Nanobody substitutions against a Bdellovibrionales protein

The target is a DUF6908 domain-containing protein from unclassified Bdellovibrionales.

Target sequence, possibly a single domain: MNKKAPLQKEETMKTAIEKILKSHNQLDAFNRGDGFHIRIVNEPYMPLSIERHGSTVTVTHYFEANGDLVPDPDMEFTVMPDGAWLPVAIQHSTGHYFRSFDLDDQGSQLVKPKMLRDLQSFARQWGRNLIAQGFARIIKAAAS

Starting nanobody, numbered sequentially: EVQLVESGGGLVQAGGSLRLSCVASGITIKGLLMAWYRQPPGNERDWVATIFGESTNYADSVKGRFTVSRDNAKNTLYLQMNSLEPEDTATYYCWDGLNNIWGQGTLVTVSS

A model of the two together, with the target as the first chain:
Amino acid sequence: MNKKAPLQKEETMKTAIEKILKSHNQLDAFNRGDGFHIRIVNEPYMPLSIERHGSTVTVTHYFEANGDLVPDPDMEFTVMPDGAWLPVAIQHSTGHYFRSFDLDDQGSQLVKPKMLRDLQSFARQWGRNLIAQGFARIIKAAAS
Amino acid sequence: EVQLVESGGGLVQAGGSLRLSCVASGITIKGLLMAWYRQPPGNERDWVATIFGESTNYADSVKGRFTVSRDNAKNTLYLQMNSLEPEDTATYYCWDGLNNIWGQGTLVTVSS
């Protein structure tokens, strides 16, 4: 018997990452926000890194090029006071961010609505991929 | 199954132009993170340009000469290459950042 899903999306990046961290017994450590990092190997897929520093969460796949780790992609989220994850950036190749905001002359953030929607859509699809690829079923992890 | 197929490469004289195409199947590319890379003969694959939504970024070596774009109706990514130089000679690859899928590449040769 399938329970009817709530109006919230079960395949969001937050939901996917929480499932993954719970299956690796790391959800409590992640929620403390005190410099958390985990690297999960799930062959044949690229390794997954999950980091948290305060309210900043980073989700990254890496591949190796010429002995260097290349972040492709790397997404950054802000954990809002209500616990929601707001996607703030995606990076492909070092130093090239697409951000959901611009900064004004005083350093205040001005939301870019179309970019925010694109980031939300990408994060949703990526979260679904991570679950489908079995990252929540893998116990091997390289914590650092 | 997601596939990316590049085309439009060929031989061109320095100063010339080419437009590369990357036709995607098995995925809708609208709004996705996608990129062009190139691999010069005997060298490693280098990043060229990235598109996400309507926003673009370029490697310094191609900035102002190359333009990445997409046609959502044709499910096709483009790379317009102008003012070509011999050092642009490479096999050009299309990349899909959601699935980490590469095309088989299209060769561009720029003669002096």

All structures and effects here are model-based predictions, and none has been tested experimentally.

1. Q: The binder's F52, in CDR2, nestles among target I90, F98, M115, D118, L119 and F122. In CDR3, W95 touches target D72 and H92, and N100 touches target M46. What does F52→N + W95→L + N100→V do to the interaction? A: It is predicted to loosen it greatly, leaving no reliable pose. Losing two aromatic side chains probably costs considerable packing, though their effects cannot be separated.

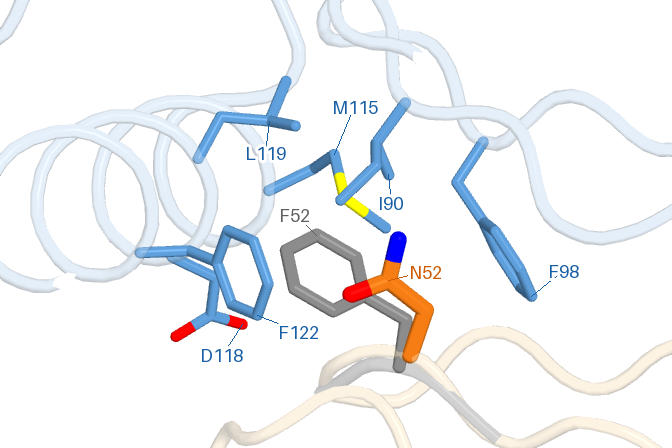
F52→N overlaid on the earlier pose near target I90, F98, L119 and F122, with the old side chain gray, the new one orange and target residues blue. Each close-up shows one of several predicted models, with close polar atoms joined by dashes; the text counts only contacts that most of the models share.

2. Q: In CDR2, T50 hydrogen-bonds to target H92 and touches F98, while N57 lies against target H96 and F98. Suppose T50→Y + N57→S + N100→V were introduced, the last again beside target M46. What would happen to binding? A: It would probably weaken sharply, and no convincing complex emerges. Tyrosine may be too bulky for threonine's place, but the other substitutions could contribute.

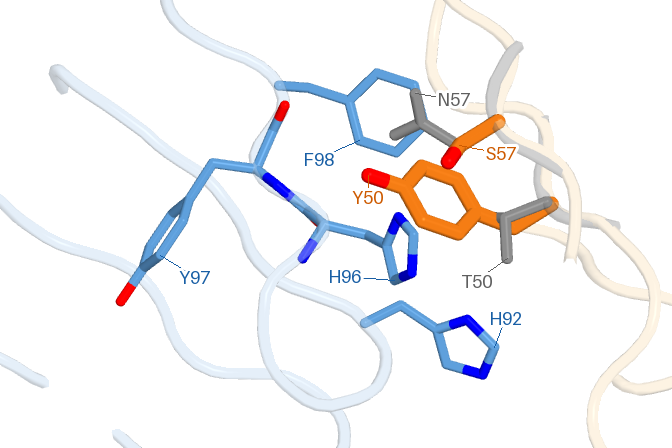
T50→Y + N57→S overlaid on the earlier pose near target H92, H96 and F98.

3. Q: S55, in CDR2, rests on target F98. Does S55→N alone leave affinity intact? A: No, predicted affinity drops, and the starting design remains the running best. The binder's placement becomes uncertain, so contacts cannot explain the loss.

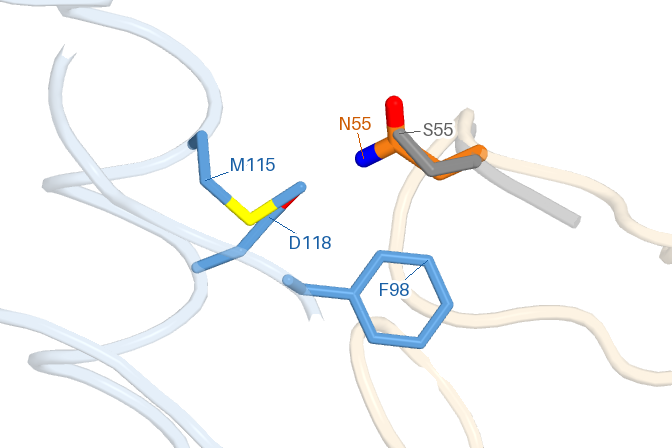
S55→N near target F98, M115 and D118.

4. Q: E54, in CDR2, only grazes the target's helical K114. Is E54→D predicted to improve on the running best? A: Yes, and it is carried forward. D54 forms a salt bridge with K114, and binder L33 gains contact with target P73. Both acids carry the same charge, so the shorter one presumably positions it better.

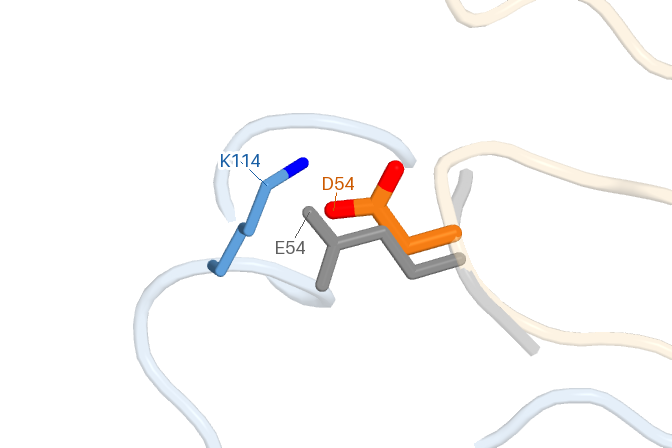
E54→D near target K114.

5. Q: K30, in CDR1, has no lasting target contact, while S55 and N57 now each touch only target F98. Does K30→D + S55→A + N57→I do anything to binding? A: Not really; it is predicted to be neutral and is not kept. D30 stays unengaged, A55 still meets F98, and I57 reaches target H96 as well as F98. Binder L32 gains packing on target F122 while binder Y37 loses it on target H92, so small changes may cancel.

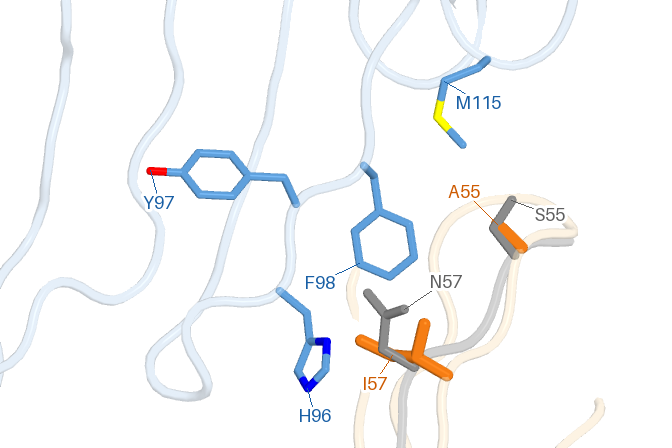
N57→I + S55→A near target H96, F98 and M115.

6. Q: T50 hydrogen-bonds to target H92, and CDR3's L98 lies against F122, Q125 and W126 on a target helix. How would T50→N + L98→H change engagement? A: It is predicted to weaken it severely, with no dependable pose. Histidine may suit that largely aromatic patch less well than nonpolar leucine, and asparagine may not reproduce threonine's fit.

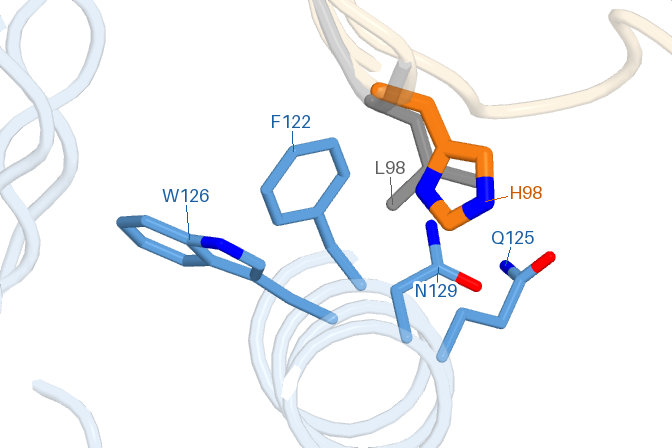
L98→H overlaid on the earlier pose near target F122, Q125 and W126.

7. Q: N57 touches target F98, and N100 touches target M46. What does N57→K + N100→L do to the interaction? A: It tightens the modelled interaction, and both substitutions join D54 in the running best. K57 runs along the target loop residues H96, Y97 and F98, hydrogen-bonding to the Y97 backbone. L100 meets target H61 as well as M46. Either broader contact could account for the gain.

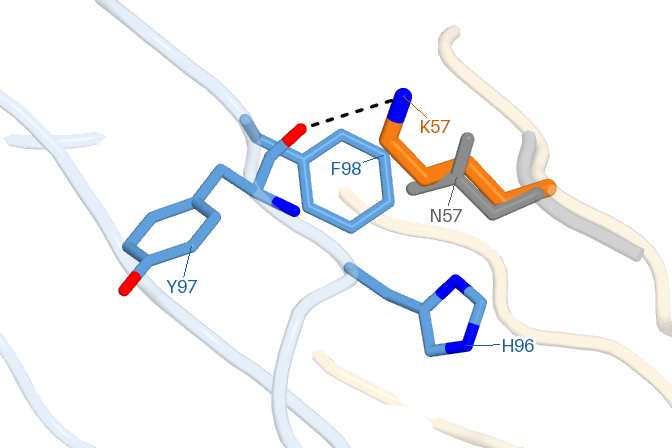
N57→K near target H96, Y97 and F98.

8. Q: Suppose K57→L replaced that lysine, which spans target H96 to F98 and bonds to the backbone. What would happen to binding? A: Probably little change at all, so K57 stays. Leucine keeps H96 and F98 but gives up Y97. In the framework, Y37 gains a hydrogen bond to target S93, W47 gains target T94, and E44 loses target N66. The backbone bond appears dispensable, perhaps because other contacts compensate.

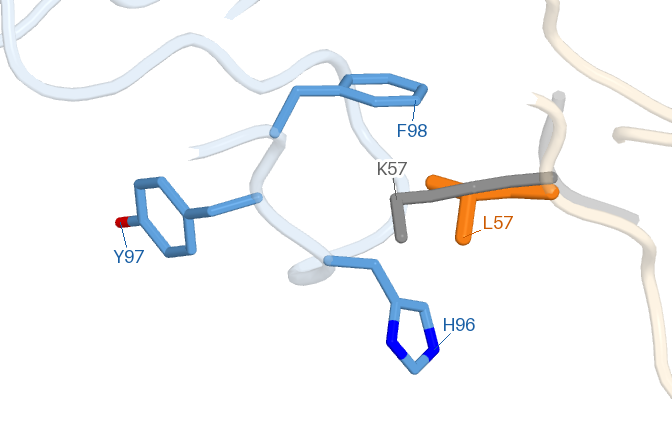
K57→L near target H96, Y97 and F98.

9. Q: In CDR3, G97 brushes target P73 and F122, while L98 rests on target F122, Q125 and W126. Does G97→L + L98→G leave affinity intact? A: No, predicted affinity falls steeply, and the model finds no trustworthy placement. Moving leucine back one position probably strips packing from the helix, and may crowd a spot that suits glycine.

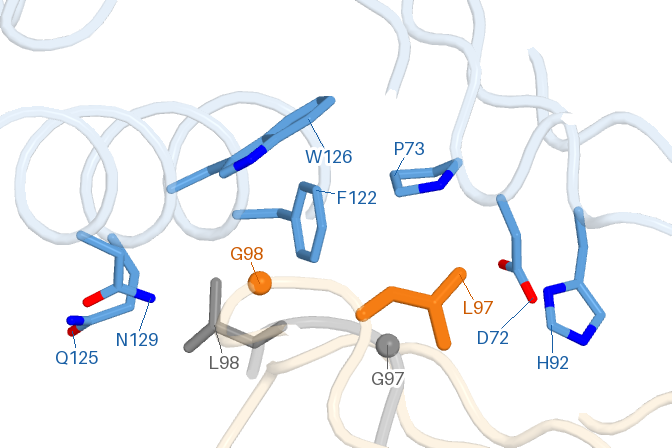
G97→L + L98→G near target P73, F122, Q125 and W126.

10. Q: L100 sits against target M46 and H61. Is L100→K predicted to improve on the running best? A: No, it is a step backward. Lysine keeps both contacts and reaches target D72, though without a salt bridge, while binder K57 loses packing on target Y97. A charge beside methionine is plausibly less comfortable than a nonpolar side chain.

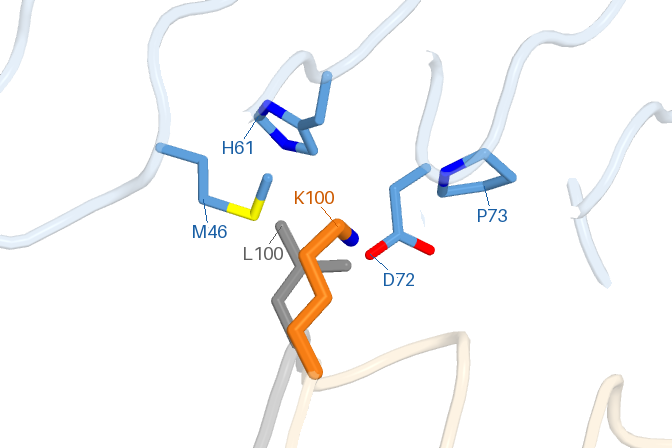
L100→K near target M46, H61 and D72.

11. Q: T56, in CDR2, scarcely reaches target F98, whereas binder L98 contacts target F122, Q125 and W126. Does T56→N + L98→D do anything to binding? A: Yes, it is predicted to weaken it greatly, and the pose is unresolved. A carboxylate against aromatic rings is the likelier cause. All three variants lacking L98 fare badly, although each carries another substitution.

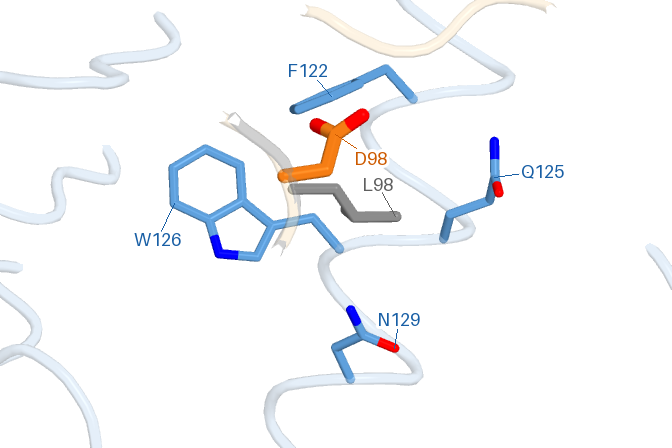
L98→D overlaid on the earlier pose near target F122, Q125 and W126.

12. Q: T50 and W95 both meet target H92, and F52 occupies the mostly hydrophobic patch around target I90, L119 and F122. How would T50→I + F52→K + W95→H change engagement? A: Predicted engagement is far weaker, with no credible complex. Burying lysine, shrinking tryptophan and removing threonine's hydroxyl could each be costly.

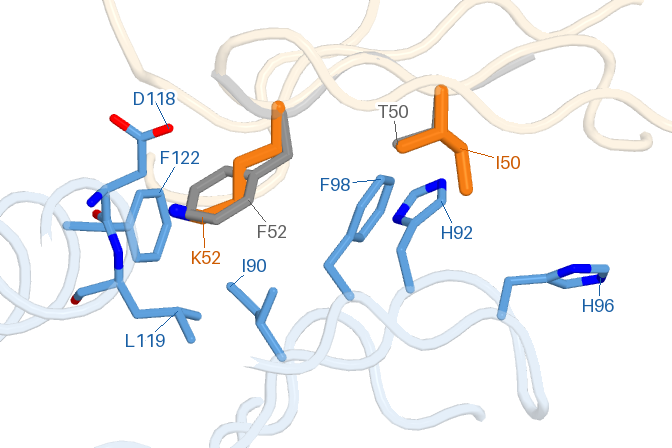
F52→K + T50→I overlaid on the earlier pose near target I90, H92, F98 and F122.

13. Q: T50 touches target H92 and F98, hydrogen-bonding to the former. What does T50→I alone do to the interaction? A: It is predicted to loosen it, though less than the previous step's combination. I50 touches target H92, H96 and F98, but its hydrogen bond is gone, as is the one from binder K57. Binder L33 and E44 also lose contacts, while Y37, W47 and W95 gain some. Extra packing apparently cannot replace threonine's polar fit.

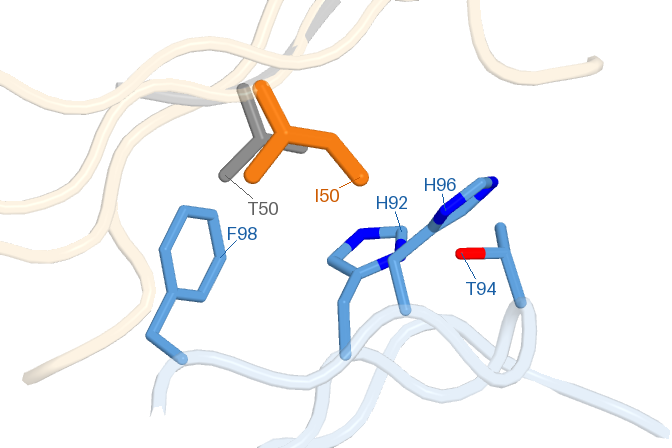
T50→I near target H92, H96 and F98.

14. Q: L33, in CDR1, lies among target P73, I90, H92 and F122. Suppose L33→R were introduced. What would happen to binding? A: It would probably weaken drastically, and no pose can be trusted. With only one substitution, the sensitivity is traceable to this position, whose largely nonpolar surroundings likely accommodate a long, charged side chain poorly.

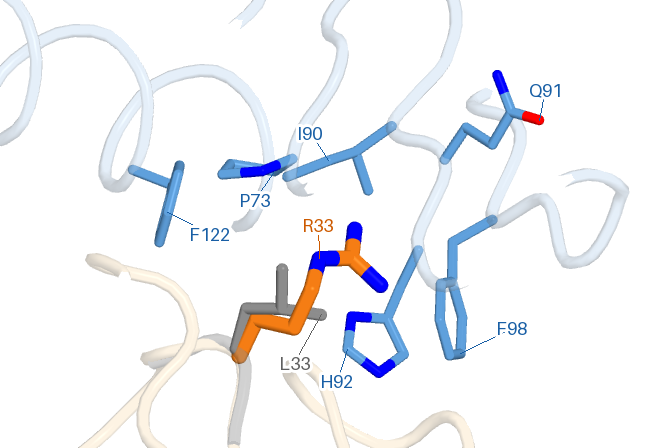
L33→R overlaid on the earlier pose near target P73, I90, H92 and F122.

15. Q: I29 and G31, in CDR1, make no consistent target contact, and S55 touches target F98. Does I29→G + G31→L + S55→N leave affinity intact? A: Predicted affinity actually increases, and all three are kept. G29 just grazes target Q125, L31 remains unengaged, and N55 touches target F98 and M115. Binder L32 gains target D118 and S121, suggesting that CDR1 settles differently against the helix. S55→N alone was unfavorable in step 3, so either its effect depends on context or its companions supply the gain.

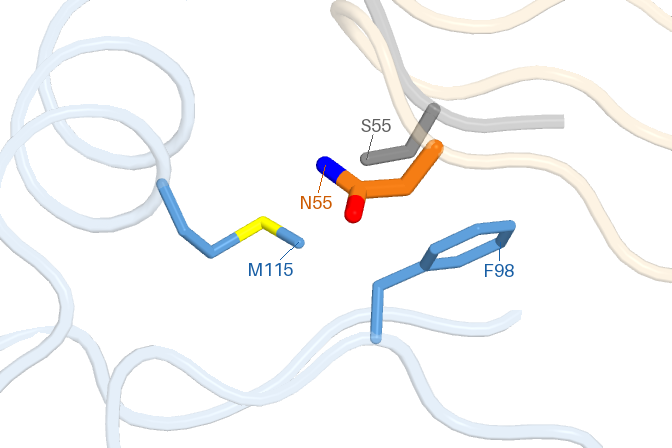
S55→N near target F98 and M115.

The best design overall carries I29→G + G31→L + E54→D + S55→N + N57→K + N100→L. It is predicted to bind far better than the start, with a confidently modelled interface.

Final sequence: EVQLVESGGGLVQAGGSLRLSCVASGITGKLLLMAWYRQPPGNERDWVATIFGDNTKYADSVKGRFTVSRDNAKNTLYLQMNSLEPEDTATYYCWDGLNLIWGQGTLVTVSS

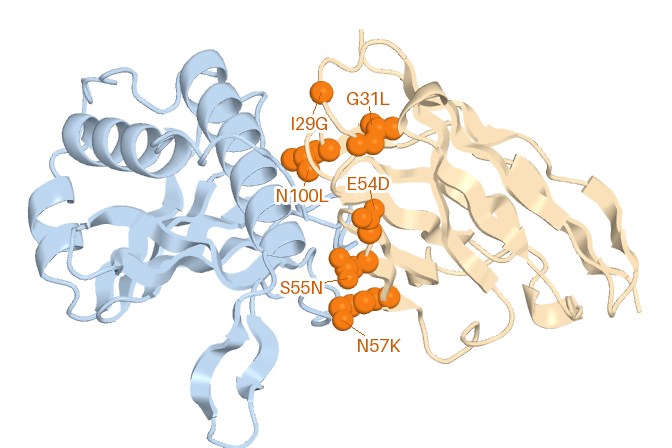
The final complex, with the target pale blue, the binder pale orange and side chains that differ from the start as orange spheres.

For this target, the predictions favor nonpolar packing around I90, F98 and the helical face bearing F122. The binder supplies it with aromatic F52 and leucines at 32, 33 and 98. Around target H92, they favor the small, hydrogen-bonding T50, accompanied by Y37 and W95. The evidence is most direct for L33 and T50, since F52, W95 and L98 change only in combinations.

At the margins, the predictions favor a short acid at binder position 54 to pair with target K114, and leucine at 100 against target M46 and H61. Binder position 57 accepts lysine or leucine along target H96 to F98. They argue against charge at binder positions 33 and 100, and probably 52 and 98, and against trading T50's hydroxyl for hydrophobic bulk.